Fitting a helical minibinder to the strands of a sand fly IF5A protein

An exposed stretch of beta sheet poses an awkward chemical problem. Its valines and leucines are worth covering, but they lie among polar side chains and charged loops, and any polar group that loses its water needs a new partner. The site here is a surface of this kind, on a translation elongation factor IF5A C-terminal domain-containing protein from Phlebotomus.

The target sequence, which may be just one domain of the protein, is: MTTFARRARISSLKVTDFVVLNNRPCRIVERYPNGHNKLFVAATDIFTGECTEQTIDVRERFDVPHVFTVHYKLVNISSEGTVTVLHRDGAVRTGLKLPDNALGEQIRKAFTECQEEGGLDVTVTQSMGEEHITSFGLWENDA

The starting binder, 64 residues long, is: MSEAERRALEAIERFAEEFERSGGDPKKRQRIVFKAFRRLRKMGSPEIAEAAKRLLLRLLERFQ

Folding the sequences together gives this model.
Amino acid sequence: MTTFARRARISSLKVTDFVVLNNRPCRIVERYPNGHNKLFVAATDIFTGECTEQTIDVRERFDVPHVFTVHYKLVNISSEGTVTVLHRDGAVRTGLKLPDNALGEQIRKAFTECQEEGGLDVTVTQSMGEEHITSFGLWENDA
Amino acid sequence: MSEAERRALEAIERFAEEFERSGGDPKKRQRIVFKAFRRLRKMGSPEIAEAAKRLLLRLLERFQ
Repeated sequence: MTTFARRARISSLKVTDFVVLNNRPCRIVERYPNGHNKLFVAATDIFTGECTEQTIDVRERFDVPHVFTVHYKLVNISSEGTVTVLHRDGAVRTGLKLPDNALGEQIRKAFTECQEEGGLDVTVTQSMGEEHITSFGLWENDA
Repeated sequence: MSEAERRALEAIERFAEEFERSGGDPKKRQRIVFKAFRRLRKMGSPEIAEAAKRLLLRLLERFQ
């Protein structure tokens, strides 16, 4: 499996599409025409949340990264911030860390407050050799 | 050994028995693991709970 799925002209990429900018996997959050043959493009790094804005020639080509996501049930957060998660196939996974940012704080608060059944769903995203928790929600059990 | 330590060891033993009886069923295993961590999280001693969770993780590594 290659690191990049394809190359594409920036004009063919839409809001929510992925694009490699400055060797980082990013998601386009805003684009619009900004001059003759120019597009304004705003994108966020899918892991750090860092936003970049630039005006790009409509014909310029960029790599499109492979981005994989998996949902896990969150079962534990250690005092050091290491998480233990369960895949739907029953496999236990360790070694992931909570993000050291607002998302990590939100997950910890939600996990502490969600002491009943259900639990939390965490989304783990993998792209370009990195793998991190990128979102969370309520876990829904199969009936 | 304290009462909290005894209860933590009992929880680990119960987990091991339930996990072996699951017969490898992924959904049963998921429930058993989730319940084991929740049970340990609700224990009154954070230090003992954390140690028991480490032991639980070592057992899970042995089961694959």

Every structure here, like every gain, loss or tie in binding, is a computational estimate rather than a measurement.

At the start, the binder's second helix does most of the touching. Its P26 rests on target D89, Q30 on L86, and V33 on L86 and V92. Binder F34 covers target K73, V75 and G119, while F37 covers V75, N76 and T84. Binder K27 forms a salt bridge with target D142, and R41 lies against F111 and hydrogen-bonds to the backbone of V75. From the third helix, K53 bonds to target N76 and L60 leans on V92. Each round makes one change to the best design so far, which we'll call the parent.

Round 1 is P26T, and by the model's reckoning the variant binds about as well as the parent. Threonine rests against D89 in a target loop, just as proline does. Nearby, binder Q30 picks up contact with target R88, including a hydrogen bond to its backbone, with no clear net benefit. The proline ring seems dispensable here, at least when another compact residue replaces it. The parent stays.

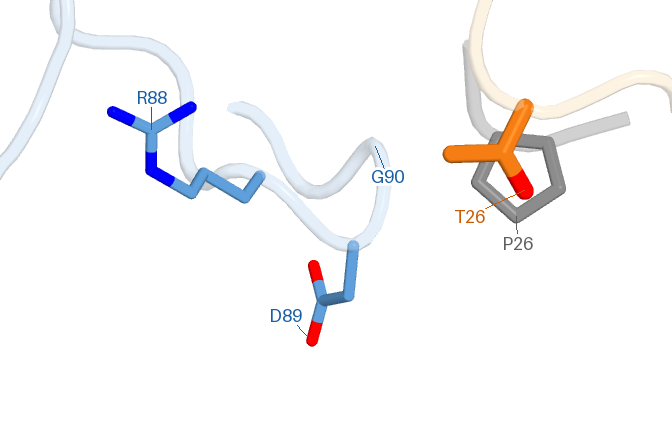
P26T beside target R88, D89 and G90, with the old side chain in gray, the new one in orange and the target's residues in blue. Throughout, dashed lines are the polar contacts of just the one model drawn; only those that persist from model to model count as bonds in the text.

Round 2 tries L57Y on the third helix, and the predicted affinity stays about where it was. The leucine only grazes target T84 and T94. Tyrosine lies against both, and hydrogen-bonds to N76 and T84. Meanwhile, binder F37 loses touch with T84, and R41 loses its bond to the V75 backbone. The gains and losses may simply cancel, and the leucine is kept.

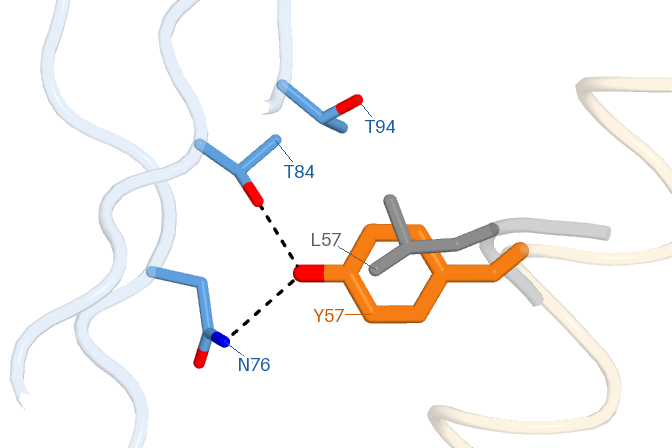
L57Y with target N76, T84 and T94.

In round 3, F34M taken on its own appears binding-neutral in the model. The phenylalanine spans target K73, V75 and G119, whereas methionine holds on to V75 and turns to L86. Binder F37 also slips off target T84. A flexible nonpolar chain can apparently stand in for the ring by covering a somewhat different patch, but it earns no place in the parent.

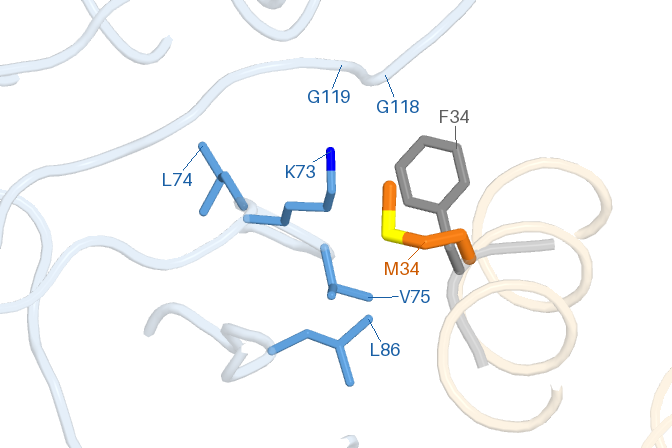
F34M among target K73, V75, L86 and G119.

Round 4 brings F37V, which is predicted to reduce affinity sharply compared with the parent. The phenylalanine lies across V75, N76 and T84 on the target's strands. With valine, the model cannot place the binder reliably, so there are no new contacts to inspect. A likely explanation is that the short side chain cannot reach across this patch and leaves a gap in the middle of the interface.

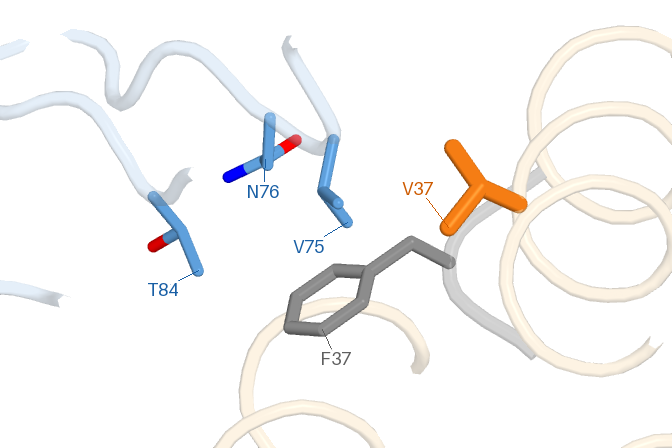
F37V facing target V75, N76 and T84.

For round 5, V33F, the computed call is much weaker binding. The parent's valine sits against target L86 and V92, and the phenylalanine variant has no dependable docked structure. Both side chains are nonpolar, so the trouble is probably size. Where a helix already lies close to a sheet, a large ring can prop the two apart.

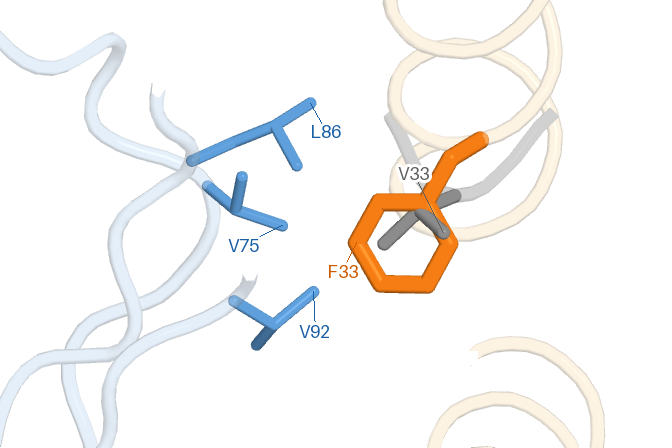
V33F with target V75, L86 and V92.

Round 6 is F34K, and the model rates it a weaker binder than the parent. The ring's contacts with target K73, V75 and G119 give way to an arrangement too uncertain to read. Since methionine is tolerated here, losing aromaticity is unlikely to be the whole story. More plausibly, a positive charge is unwelcome over V75 and next to the target's own K73.

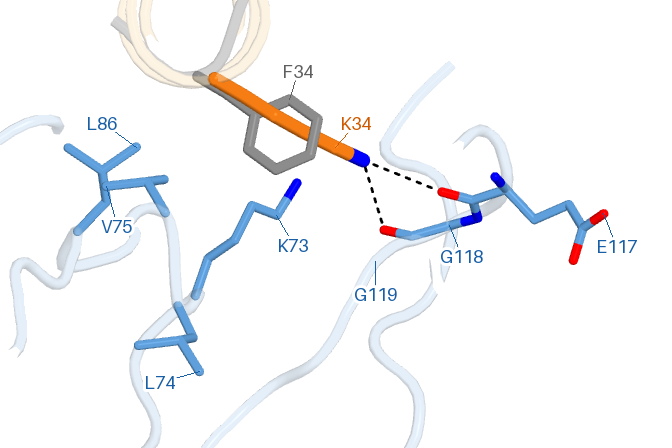
F34K near target K73, V75, L86 and G119.

Round 7 makes the change L60R, and predicted affinity drops steeply. The leucine provides a nonpolar contact between the third helix and target V92. The arginine variant yields no trustworthy pose, so the cause has to be inferred. Arginine is longer and carries a charge that is costly to strip of water, and a valine offers it nothing in return.

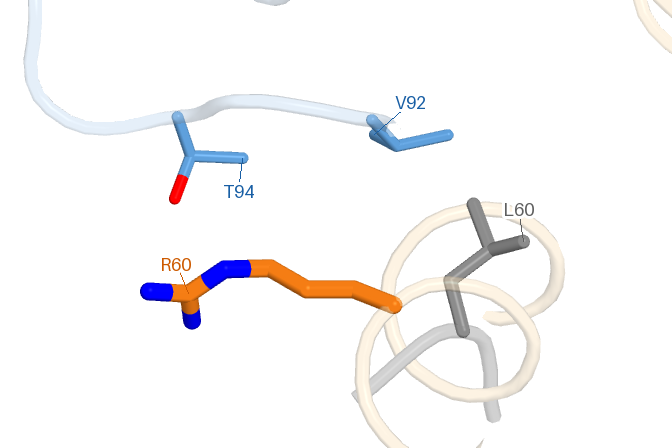
L60R with target V92 and T94.

Round 8 tests V33M, which by itself appears to disfavor binding in the prediction. Again the valine's fit against target L86 and V92 is replaced by no reliable pose, though the penalty is smaller than with phenylalanine. That order suits the idea of a tight space: methionine can bend in ways a ring cannot, but it is still bigger than valine. None of these substitutions displaces the starting design.

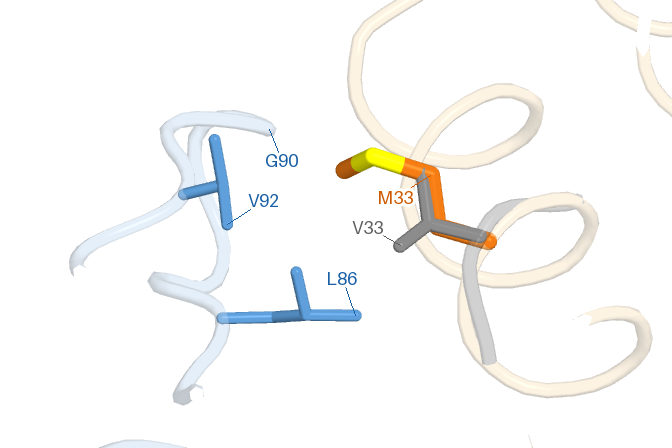
V33M near target L86, G90 and V92.

In round 9, K42A is predicted to preserve the parent's affinity. Neither the lysine nor the alanine makes a consistent contact with the target. Although the position is next to binder R41 in sequence, its side chain appears to contribute little in this design, and the lysine stays.

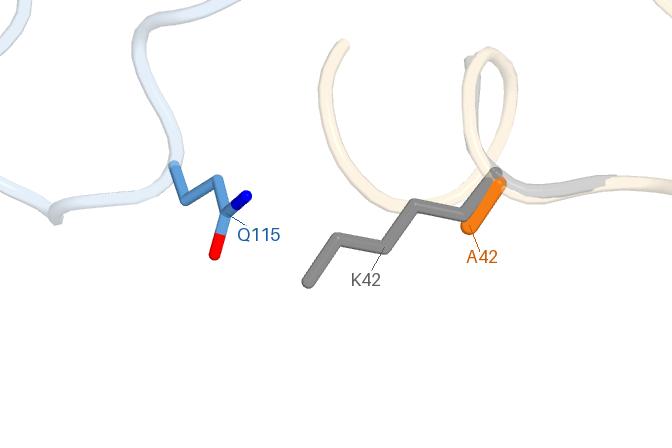
K42A with target Q115.

Round 10 is Q30S, and the computed verdict is little change. The glutamine rests on target L86, while the much shorter serine only brushes L86, H87, R88 and G90. Binder F37 loses its contact with T84, and R41 its bond to the V75 backbone. The tie suggests that glutamine's length is not doing much here, though serine offers no advantage and is not adopted.

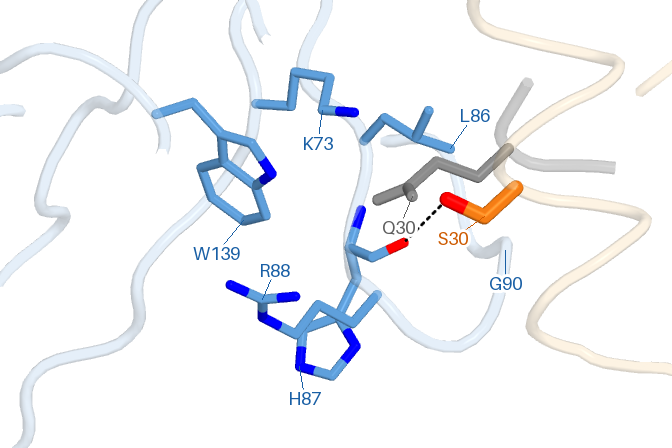
Q30S beside target L86, H87, R88 and G90.

Round 11 tries R41K, which the model reckons about as good a binder as the parent. Arginine lies against target F111 and bonds to the backbone of V75. Lysine also lies against F111, but bonds to that residue's backbone instead, and binder F37 again parts from T84. Both side chains offer a long hydrocarbon stem with a positive, hydrogen-donating tip, which may be why they trade so evenly. Arginine remains.

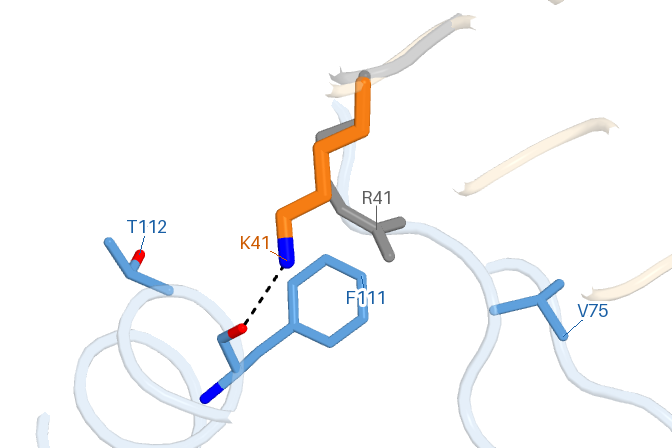
R41K with target V75, F111 and T112.

Round 12 makes the change L57V, and predicted affinity goes up. Where leucine barely reaches target T84 and T94, the smaller valine settles against T94. Contacts shift along the rest of the third helix too. Binder E61 now touches T94 and hydrogen-bonds to it, E50 bonds to the backbone of target S79, and K53 lets go of N76. The shorter side chain probably lets the helix seat differently, which would explain why it helps when the bulkier tyrosine, for all its direct contacts, only ties. L57V becomes the parent, and its contacts differ somewhat on the second helix as well.

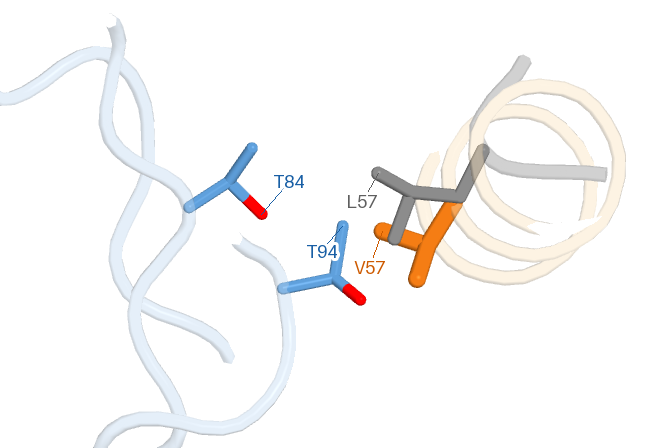
L57V with target T84 and T94.

In round 13, V33T on its own is predicted to work against binding. In this parent the valine touches target L86, and threonine does the same. Farther along the helix, binder R41 gives up its hold on Q115 and the V75 backbone, bonding to the backbone of target C114 instead. Threonine is nearly valine's shape, with a hydroxyl replacing a methyl, so polarity next to L86 is the likely problem. Together with the larger substitutions, this suggests that position 33 needs to be both small and nonpolar. Valine stays.

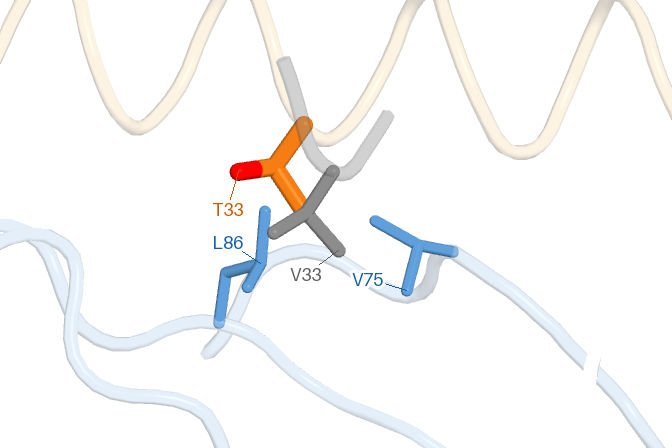
V33T facing target V75 and L86.

Round 14 is P26L, which is expected to lower affinity relative to the parent. Proline and leucine both rest on target D89, so the contacts do not explain the loss. Leucine may be too bulky and greasy for a spot beside an aspartate, but the earlier tie with threonine came in a different parent, which limits the comparison. Proline is retained.

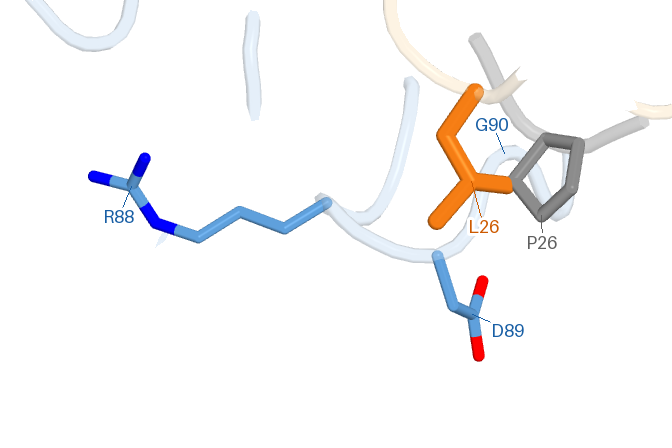
P26L beside target R88, D89 and G90.

Round 15 returns to F34K, now with V57 in place, and the computed call is weakened binding. This time there is a structure to read. Phenylalanine covers target K73 and V75, while lysine keeps only K73 and brings its own positive charge close to that residue's. A salt bridge that this parent makes between binder K42 and target E116 also disappears. Charge repulsion and an uncovered V75 are the likely reasons for rejecting it, in line with round 6.

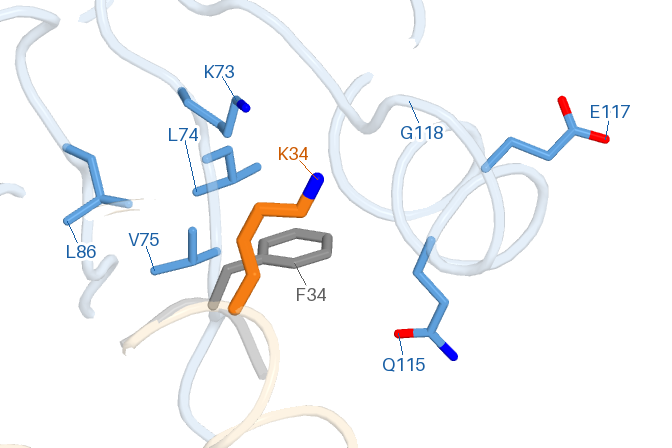
F34K with target K73, V75, L86 and Q115.

Round 16 revisits F34M, and by the model's estimate it matches the parent. Methionine keeps the ring's contacts with target K73 and V75 and adds L86. Binder V33 gains a contact with V75, while F37 loses T84. Methionine and lysine are both long and flexible, so their different results in both parents point to charge as the deciding feature. Phenylalanine is kept.

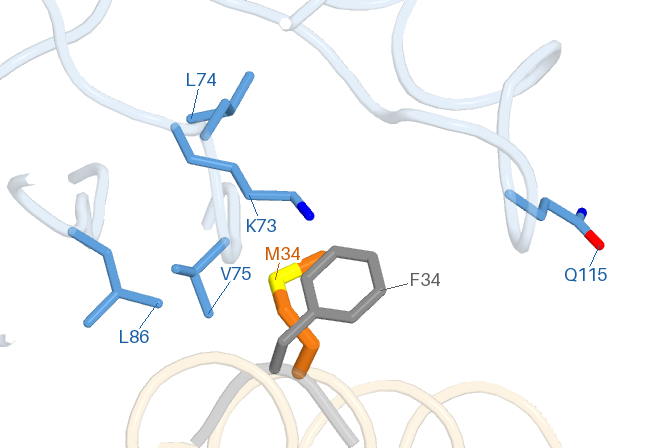
F34M with target K73, V75 and L86.

Round 17 introduces R41Y, and the predicted effect is lower affinity. In this parent, arginine lies against target F111 and Q115 and hydrogen-bonds to both Q115 and the V75 backbone. Tyrosine does none of this and only skims T112. Binder Q30 gains a bond to K73 and F34 reaches W139, while F37 loses T84. A stiff ring seems unable to follow the path that arginine or lysine takes to a backbone partner, so arginine stays.

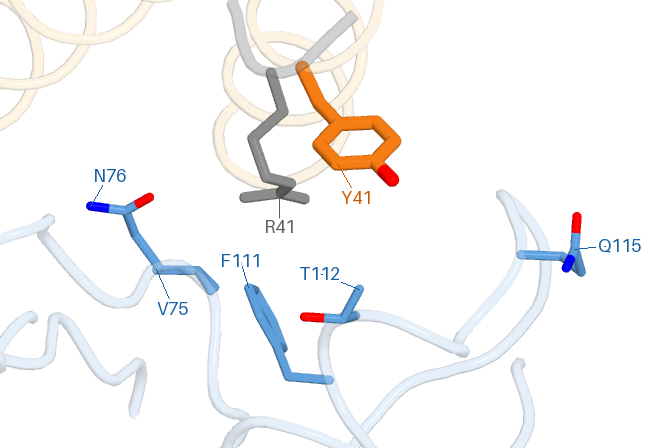
R41Y near target V75, F111, T112 and Q115.

In round 18, Q30N taken by itself appears to favor binding strongly in the model. The glutamine of this parent touches target L86 and R88 and bonds to the backbones of H87 and R88. Asparagine, one methylene shorter, keeps the L86 contact and the H87 bond but drops R88. The contacts alone do not account for so large a gain. Perhaps the shorter amide reaches H87 with less strain and less flexibility to give up, whereas serine, tried in the earlier parent, is too short to engage firmly. Q30N joins L57V in the parent.

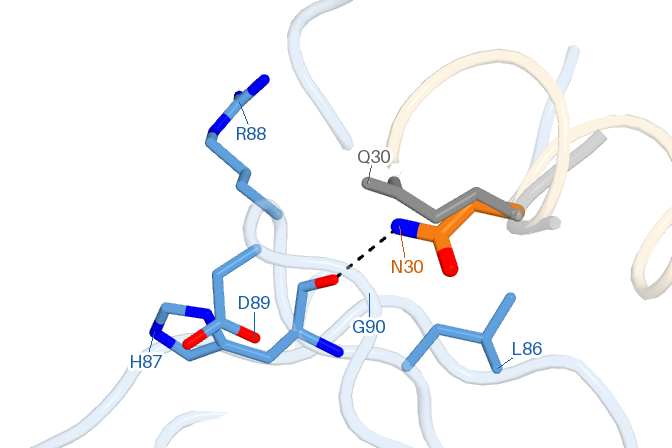
Q30N beside target L86, H87 and R88.

Round 19 is A51R, predicted to leave affinity much as it is in the parent. Neither alanine nor arginine holds a steady contact with the target from this spot on the third helix. The added charge presumably stays in water, and the change is not carried forward.

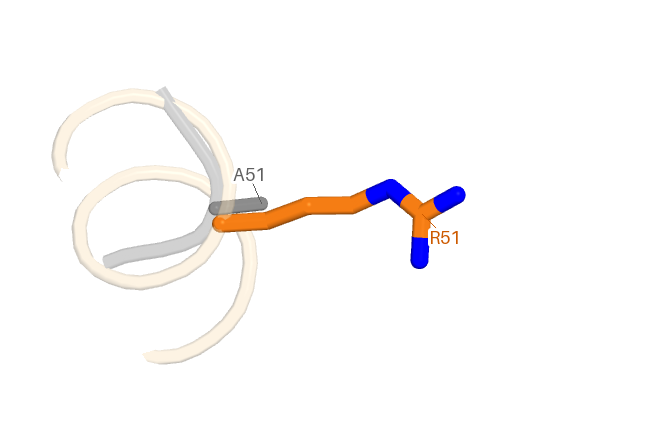
A51R, with no target residue close enough to be drawn.

The best design overall carries L57V and Q30N. It is predicted to bind far better than the start, and the model is confident about its interface.

Its sequence is: MSEAERRALEAIERFAEEFERSGGDPKKRNRIVFKAFRRLRKMGSPEIAEAAKRLLVRLLERFQ

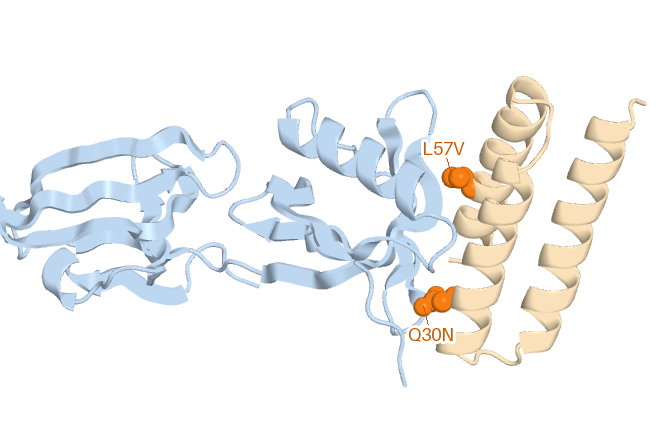
The whole final complex, with the target in pale blue, the binder in pale orange and the side chains that differ from the start as orange spheres.

For this target, the predictions favor a nonpolar center fitted closely to the strands. That means a small valine at binder position 33 against target L86, a broad phenylalanine at 37 across V75, N76 and T84, and a leucine at 60 on V92. Position 34, beside target K73 and V75, takes phenylalanine or methionine.

Around that center, they favor the short amide of N30 at the target's H87 backbone, a compact residue at 26 against D89, and arginine or lysine at 41 alongside F111. On the third helix, a valine at 57 sits on target T94, accompanied by hydrogen bonds from binder E61 to T94 and from E50 to S79. E50 also lies near the like-charged target E80, and neither binder glutamate is tested directly. Positions 42 and 51 tolerate the changes tried.

The predictions argue against positive charge at 34 or 60, extra bulk or polarity at 33, a small side chain at 37, leucine at 26 and tyrosine at 41. They also warn against judging a change by the contacts it adds, since both computed gains come from shortening a side chain by a single carbon while keeping its chemical character.